Heavy and Light Chain Mutations at a Bacterial Methyltransferase Surface

The target is a methyltransferase from bacteria, and the sequence shown may be only one domain of it. The binder is an antibody Fv, a heavy and a light variable domain. Structures and binding outcomes alike are computed, best read as sensible guesses from a computer model rather than laboratory measurements.

Target sequence: MSNDTATATTTQSTWVASGPAGAVGSIHRTGDGFAIRVGREADYHGAYPTLDVAKRAMHAALGPGADRPEFTEH

The site centers on a helical stretch of the target, V53 to L62, whose exposed face carries small alanines (A57, A60, A61) alongside R56 and H59. Strand residues I36 and V38 and loop residues E41, H45, G46 and Y48 flank it on one side. On the other runs the loop from G63 to R68, which includes P64 and the charged pair D67 and R68. The surface is therefore largely apolar, with charges around it.

Starting binder: VH: EVQLVESGGGLVQPGGSLRLSCAASGFTIGGHAIHWVRQATGKGLEWVSGIGVDGNTFYPDSVKGRFTISRENAKNSLYLQMNSLRAGDTAVYYCARVNITSELDPFAFDVWGQGTTVTVSS VL: DIQMTQSPSTLSASVGDRVTITCRASQSVRDSLAWYQQKPGKAPKLLIYKANKLESGVPSRFSGSGSGTEFTLTISSLQPDDFATYYCKQDHDTITFGQGTKVEIK

Structure prediction before any mutation:
């Protein structure tokens, strides 16, 4: 049921991007800002200065016609 | 100052190939989605290709299978490989940066290059 | 694909005139619409995004309105710098541009 997330919530900040058919990516706080991962790729991209800029970069990466994702903090 | 500069245009015969380049300065190209848009002489604008930060690529049906967009982050540059060229591909080709700093619209193009001209003629 | 039709195709106007350009989409694009200005030999310049948001550095005489299938760009008092061609662009489904509206000096 519940996981031990105490260490993750204090030192890791993650936002999961959700589209109509489920998760479409994630945003992670890094030492240099915020990085994004699109789909199931292994790598994170970018060092965006704010969460809002990272959200917009995520949306742009989904391509023309993609709805703005909903973001949920974990 | 943020700039995009296209190059590599020229005269090519139908069926030929050409590779366009787009060099970015004043920002890191790998942090933005970037697109190619073309314009035939005296005509309107036509979207041709896009690439996201993750490397995913997008094309309209009119060029799919013939054009390939790519990016070389180490050189801060974007490319458009154009194969099987036709007279209808004759145009000025612009690269354009997707704006991520304005509120709410990640598909507006806020920075454009000056364009490079491709002429496909027999 | 979503077709974007602008009207008029050409418009003659004098400095000081109120100019209105319309853009009609073949199906709803909600508010996913931008307006660009282009002068001969130059790249397009973003004016309006998300139907009605003014891009930074664009004079306040430009405004956009509309949603769904019908959109309007208005120049409240035309200036000499505004003689150009204007394009709408949708990005709701792929990316398509209108055919353009040329604003000429009368």
């Amino acid at each position: 049921m519940s996981n031990d997330t105490a260490t993750a919530t204090t030192t890791q900040s993650t936002w999961v991007a959700s589209g109509p058919a489920g998760a479409v990516g994630s945003i992670h706080r890094t030492g240099d800002g915020f990085a994004i991962r699109v789909g199931r790729e292994a790598d994170y991209h970018g060092a965006y200065p704010t969460l809002d800029v990272a959200k917009r970069a995520m949306h742009a990466a989904l391509g023309p016609g993609a709805d703005r994702p909903e973001f949920t903090e974990h | 100052e943020v700039q995009l500069v296209e190059s590599g245009g020229g005269l090519v015969q139908p069926g030929g190939s050409l590779r366009l380049s787009c060099a970015a300065s004043g920002f890191t190209i790998g942090g933005h989605a970037i697109h190619w848009v073309r314009q035939a002489t005296g005509k309107g604008l036509e979207w041709v290709s896009g690439i996201g930060v993750d490397g995913n690529t997008f094309y309209p049906d009119s060029v799919k299978g013939r054009f390939t967009i790519s990016r070389e982050n180490a050189k801060n540059s974007l490319y458009l490989q154009m194969n099987s060229l036709r007279a209808g591909d004759t145009a000025v080709y612009y690269c354009a940066r997707v704006n991520i700093t304005s509120e709410l619209d990640p598909f507006a193009f806020d920075v454009w290059g000056q364009g490079t001209t491709v002429t496909v003629s027999s | 694909d979503i077709q974007m039709t602008q009207s008029p195709s050409t418009l003659s106007a004098s400095v000081g005139d109120r100019v209105t350009i319309t853009c009609r989409a073949s199906q709803s694009v909600r508010d996913s619409l931008a307006w660009y200005q282009q002068k001969p030999g130059k790249a397009p310049k973003l004016l309006i995004y998300k139907a009605n948001k003014l891009e930074s550095g664009v004079p306040s005489r430009f405004s956009g309105s509309g949603s769904g299938t019908e959109f309007t760009l208005t120049i409240s008092s035309l200036q000499p710098d505004d003689f150009a061609t204007y394009y709408c662009k949708q990005d709701h489904d792929t990316i398509t541009f209108g055919q353009g509206t040329k604003v000429e000096i009368k």

Residues are numbered sequentially along each chain. In the starting model the heavy chain covers the helix and the light chain reaches the G63 to R68 loop, where light R30 forms a salt bridge with the target's D67. Each candidate below is compared with the parent, the best design up to that point.

1. The first candidate carries two heavy-chain mutations, G52P in CDR-H2 and S102H in CDR-H3. In the parent, G52 makes only marginal contact with the target's A61, while S102 hydrogen-bonds through its backbone to R56. Once G52P and S102H are made, the binder is predicted to grip the target more loosely than the parent does, so neither is kept. The model places neither new side chain with confidence, leaving no contacts to interpret. Both replacements are bulkier than the originals, which may be part of the trouble, but the pair cannot be separated.

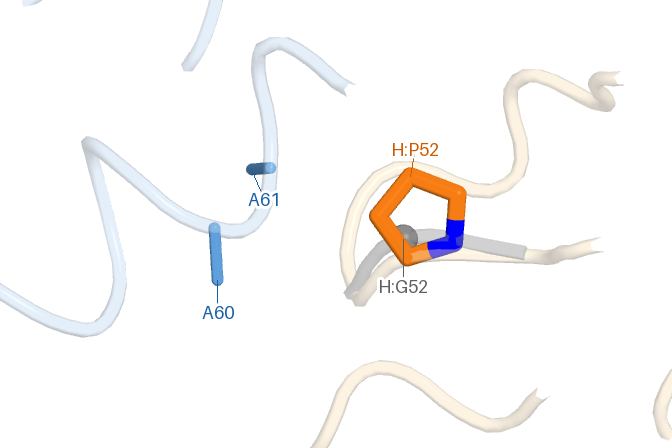
Heavy G52P near the target's A60 and A61, with the old side chain in gray, the new one in orange and target residues in blue. The close-ups each come from a single predicted structure, whose polar contacts are dashed; some don't hold up in repeat predictions, and the text doesn't count them.

2. Next come heavy V53F and D54N, neighbors in CDR-H2. V53 packs against the target's I36 and H45 and hydrogen-bonds to H45 through its backbone; D54 packs on V38 but sits close to E41, a residue of like charge. After V53F and D54N, the binder is predicted to bind about as before, and the parent stands. F53 spreads over I36, V38, H45, A57 and A61, whereas N54 has only slight contact with V38, E41 and A61. The larger apolar contact brings no predicted net gain, and the contacts do not say why.

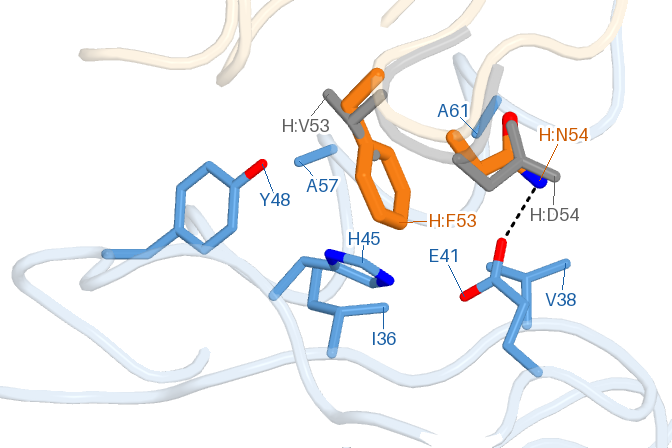
Heavy V53F and D54N beside the target's I36, V38, E41, H45, Y48, A57 and A61.

3. Heavy D54S tests position 54 alone, replacing the same aspartate that packs on the target's V38 near E41. For D54S, predicted binding to the target is steady, and the parent is unchanged. S54 still packs on V38, and the side chain of nearby heavy N56 gains a hydrogen bond to the backbone of A61. Serine also removes the negative charge facing E41, yet neither change registers as a benefit here.

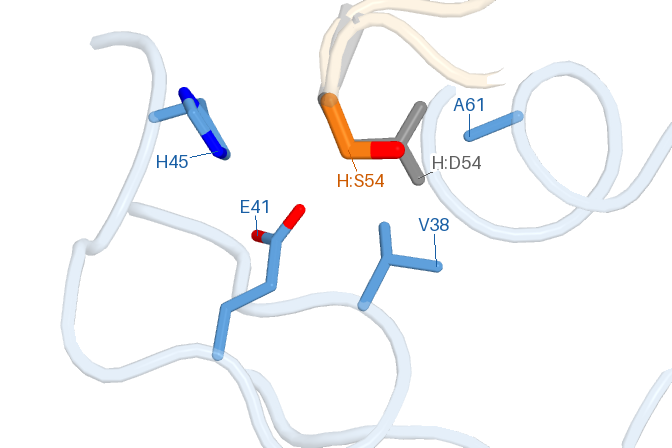
Heavy D54S beside the target's V38, E41, H45 and A61.

4. This candidate joins heavy G31W in CDR-H1 to heavy I100E in CDR-H3. G31 offers a backbone hydrogen bond to the target's Y48. I100 packs among Y48, V53, R56 and A57, and its backbone also bonds to R56. Status of G31W with I100E: computed affinity severely diminished versus the parent, which is retained. Neither new side chain is confidently placed. A plausible inference is that a charged glutamate poorly replaces isoleucine in a largely apolar pocket, though G31W may share the blame.

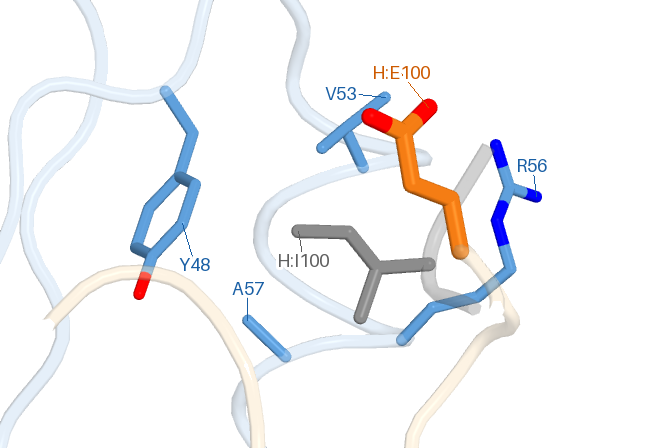
Heavy I100E laid onto the parent's pose, with the target's Y48, V53, R56 and A57.

5. Heavy G52Y returns to the CDR-H2 glycine that lies near the target's A61 with little contact. Introduce G52Y and what you get is a large predicted decline in binding; the parent remains. The tyrosine has no confident placement. Since this mutation stands alone, the loss belongs to position 52, and the likely reason is size: a large ring replaces a residue with no side chain.

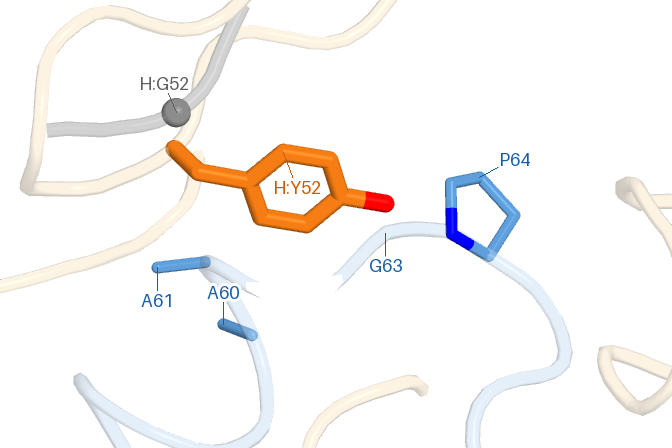
Heavy G52Y near the target's A60, A61, G63 and P64.

6. Heavy G31I and F58W are made together. G31 contributes its backbone hydrogen bond to the target's Y48, and F58, in CDR-H2, packs on L62, G63 and P64. Should G31I and F58W be made, recognition of the target is expected to improve, and both mutations pass into the new parent. I31 keeps the backbone bond and adds packing on G46 and Y48, while W58 holds the former contacts of F58 and extends to A61. More apolar contact at both positions is a reasonable explanation, but the two contributions are not isolated.

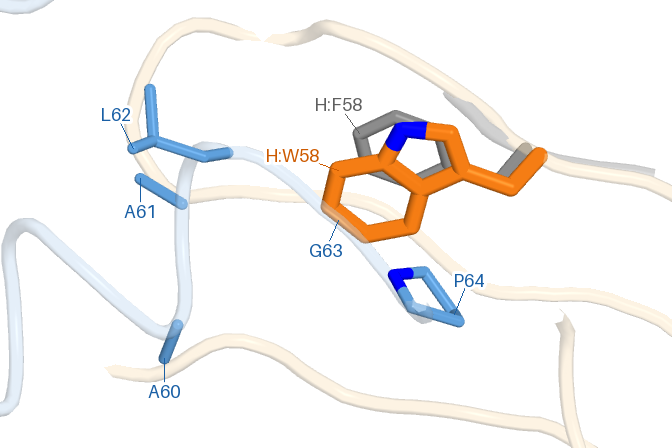
Heavy F58W against the target's A60, A61, L62, G63 and P64.

7. Heavy F107M alters the end of CDR-H3, where F107 packs on the target's A60, G63 and P64. Once F107M is made, the binder is predicted to grip the target about as tightly as the parent does, and the parent keeps its phenylalanine. M107 makes only light contact with H59, A60, G63 and P64. Methionine is also apolar, which may be why the exchange is tolerated despite the thinner packing.

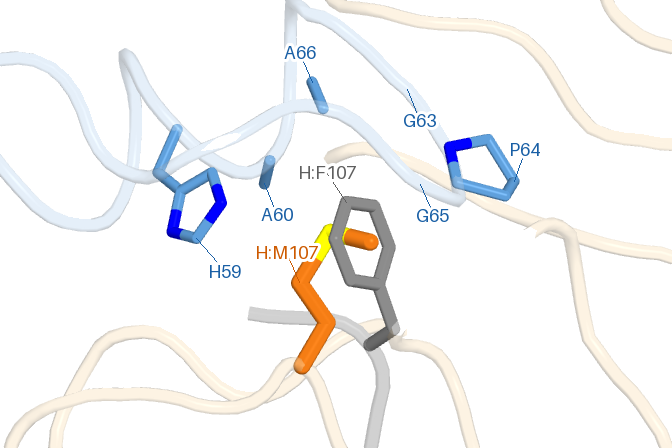
Heavy F107M with the target's H59, A60, G63, P64, G65 and A66.

8. Heavy I100P replaces the isoleucine that packs on the target's Y48, V53, R56 and A57 and bonds to R56 through its backbone. After I100P, the binder is predicted to bind more loosely, and the parent stands. P100 keeps the backbone bond and the packing on V53, R56 and A57 but loses Y48. Elsewhere, heavy A33 no longer packs on A60, and light K50 comes close to R68, a like charge. The lost apolar contact probably contributes.

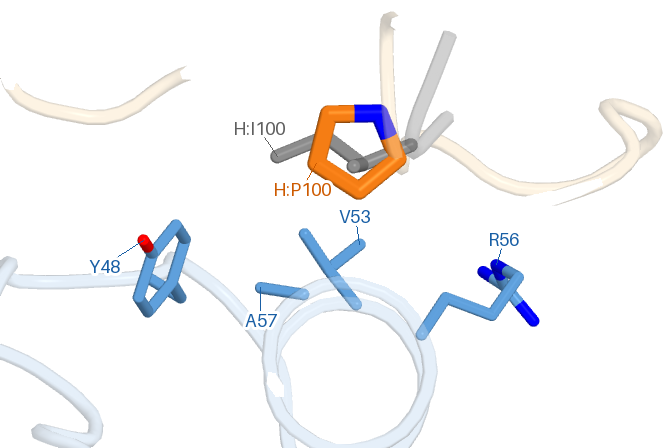
Heavy I100P with the target's Y48, V53, R56 and A57.

9. Heavy L104N in CDR-H3 is paired with light S32W in CDR-L1. L104 only grazes the target's R56, and S32 has no steady contact with the target. For L104N with S32W, predicted binding to the target is higher, so both mutations are carried forward. N104 still only grazes R56, while W32 packs on G65, A66 and D67. The new aromatic surface over this loop is the more visible change, though the pair leaves the credit unassigned.

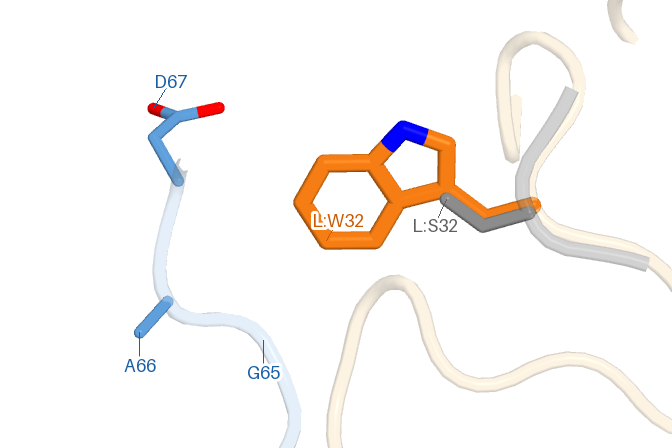
Light S32W against the target's G65, A66 and D67.

10. Heavy D54N is now combined with heavy N104T. In this parent D54 packs on the target's V38, and N104 has slight contact with R56. Status of D54N with N104T: computed affinity retained from the parent, which is not replaced. N54 packs on V38, E41 and H45 and hydrogen-bonds to E41, and T104 makes a backbone hydrogen bond to R68. These added polar contacts yield no predicted advantage, perhaps because such bonds must also repay the cost of giving up water.

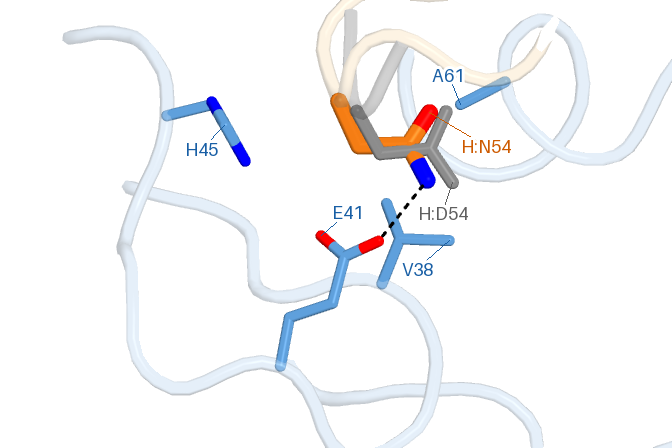
Heavy D54N beside the target's V38, E41, H45 and A61.

11. Heavy V53K is joined to light W32L. V53 packs on the target's H45, and W32 covers G65, A66 and D67. Introduce V53K and W32L and what you get is a large predicted decline in binding; the parent is kept. Neither replacement has a confident position. Lysine brings charge to an apolar spot and leucine gives up an aromatic ring, so either could be responsible.

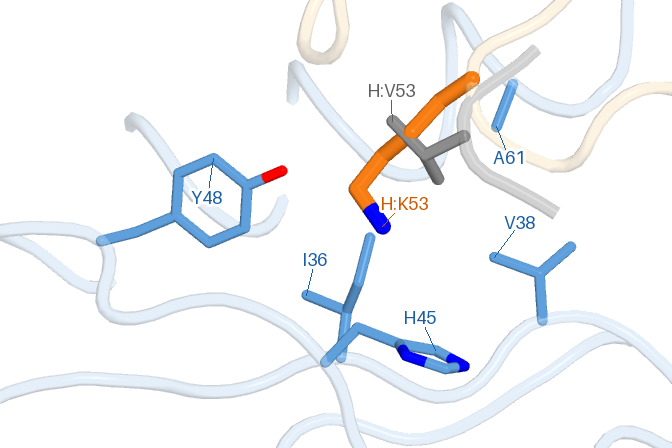
Heavy V53K near the target's I36, V38, H45, Y48 and A61.

12. Heavy V53F is tried alone, in place of the valine that packs on the target's H45. Should V53F be made, recognition of the target is expected to deteriorate, and valine stays. F53 actually touches more of the target: I36, V38, H45, A57 and A61. The contact list therefore does not explain the loss; strain from fitting the larger ring is possible but not shown.

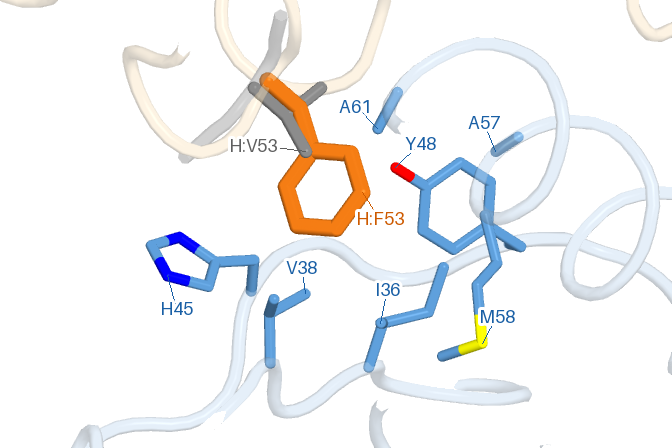
Heavy V53F among the target's I36, V38, H45, Y48, A57, M58 and A61.

13. Heavy D54G removes the aspartate side chain that packs on the target's V38. Once D54G is made, the binder is predicted to grip the target more tightly than the parent does, and glycine enters the new parent. G54 has only slight contact with V38, E41 and H45, while the side chain of heavy N56 gains a hydrogen bond to the backbone of A61. D54S showed the same gain and also removed the charge, without a predicted benefit in the earlier parent, so the contacts alone do not settle the reason.

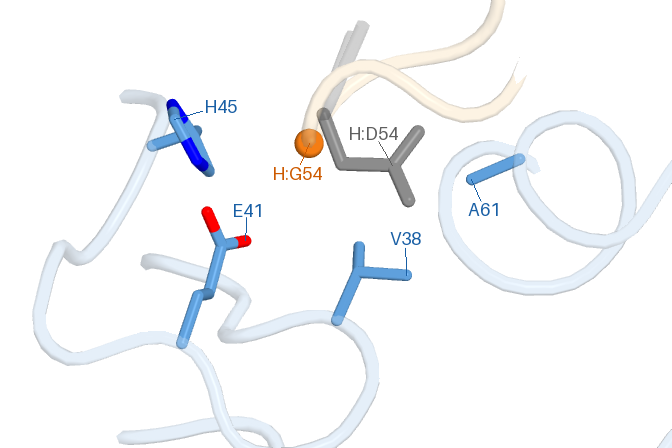
Heavy D54G beside the target's V38, E41, H45 and A61.

14. Heavy E103D shortens an acidic side chain in CDR-H3 that only brushes the target's R56. After E103D, the binder is predicted to bind as before, and the parent keeps glutamate. D103 has the same slight contact with R56, and heavy P106 now packs on H59. The charge is preserved at a position with little contact, which fits the small effect.

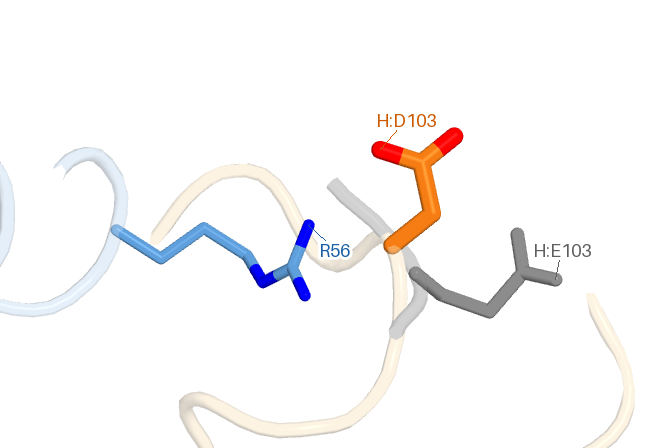
Heavy E103D near the target's R56.

15. Heavy G54N puts a polar side chain where glycine lies lightly against the target's V38, E41 and H45. For G54N, predicted binding to the target is lower, and glycine is retained. N54 packs on all three residues and hydrogen-bonds to E41, and heavy P106 packs on H59, but the bond from N56 to the backbone of A61 disappears. That loss may outweigh the new contacts.

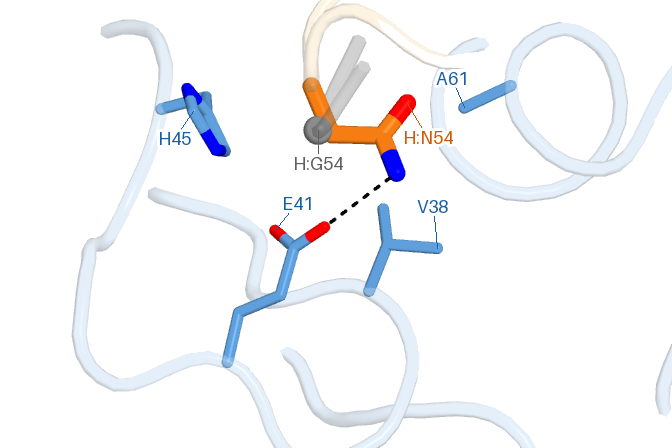
Heavy G54N beside the target's V38, E41, H45 and A61.

The best design is thus the parent left after the D54G candidate. It carries heavy G31I, G54 in place of D54, F58W and L104N, with light S32W, and its predicted binding is far better than the starting binder's.

Final binder: VH: EVQLVESGGGLVQPGGSLRLSCAASGFTIGIHAIHWVRQATGKGLEWVSGIGVGGNTWYPDSVKGRFTISRENAKNSLYLQMNSLRAGDTAVYYCARVNITSENDPFAFDVWGQGTTVTVSS VL: DIQMTQSPSTLSASVGDRVTITCRASQSVRDWLAWYQQKPGKAPKLLIYKANKLESGVPSRFSGSGSGTEFTLTISSLQPDDFATYYCKQDHDTITFGQGTKVEIK

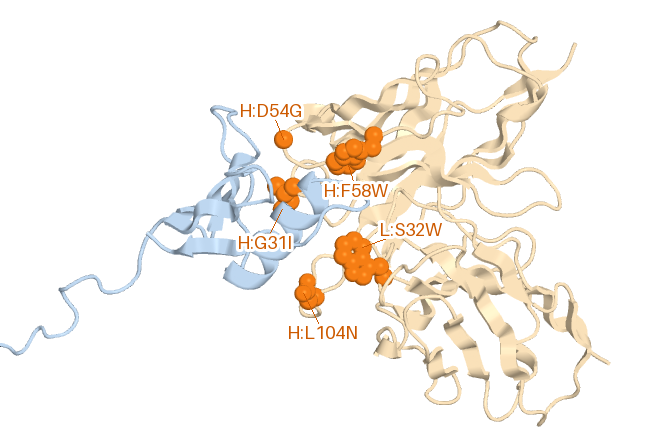
The whole final complex, with the target in pale blue, the binder in pale orange and the side chains that differ from the start as orange spheres.

What this target wants, as far as the predictions go, is a close apolar fit over the helix and its neighboring loops. At heavy 100 they favor isoleucine: proline is predicted to weaken binding, and glutamate appears only in a much weaker pair. Heavy 58 suits a large aromatic, and heavy 31 accepts isoleucine beside the target's Y48, although these two predicted gains arrived together. Heavy 107 needs an apolar side chain, with phenylalanine and methionine predicted to be about equivalent.

The CDR-H2 loop calls for restraint. Heavy 52 should stay glycine, since tyrosine there is strongly disfavored and proline appears in a losing pair. Heavy 53 favors valine; phenylalanine alone is predicted to be worse, and lysine belongs to a badly losing pair. At heavy 54 glycine is preferred in the later parent, and adding contacts with asparagine is not predicted to help. Heavy N56 can then reach the backbone of the target's A61.

On the light chain, tryptophan at 32 is favored over the G65 to D67 loop, with the caution that it was never tested alone. Light R30, paired with the target's D67, and light I95, packed on P64, remain in the final interface but were never varied. Heavy 103 tolerates either acid, and heavy 104 gives no clear preference. Above all, the predictions advise against placing bulk at heavy 52 and, less certainly because each case came in a pair, charge in the apolar contacts at heavy 53 and 100. They also advise against counting contacts as though each one must add affinity.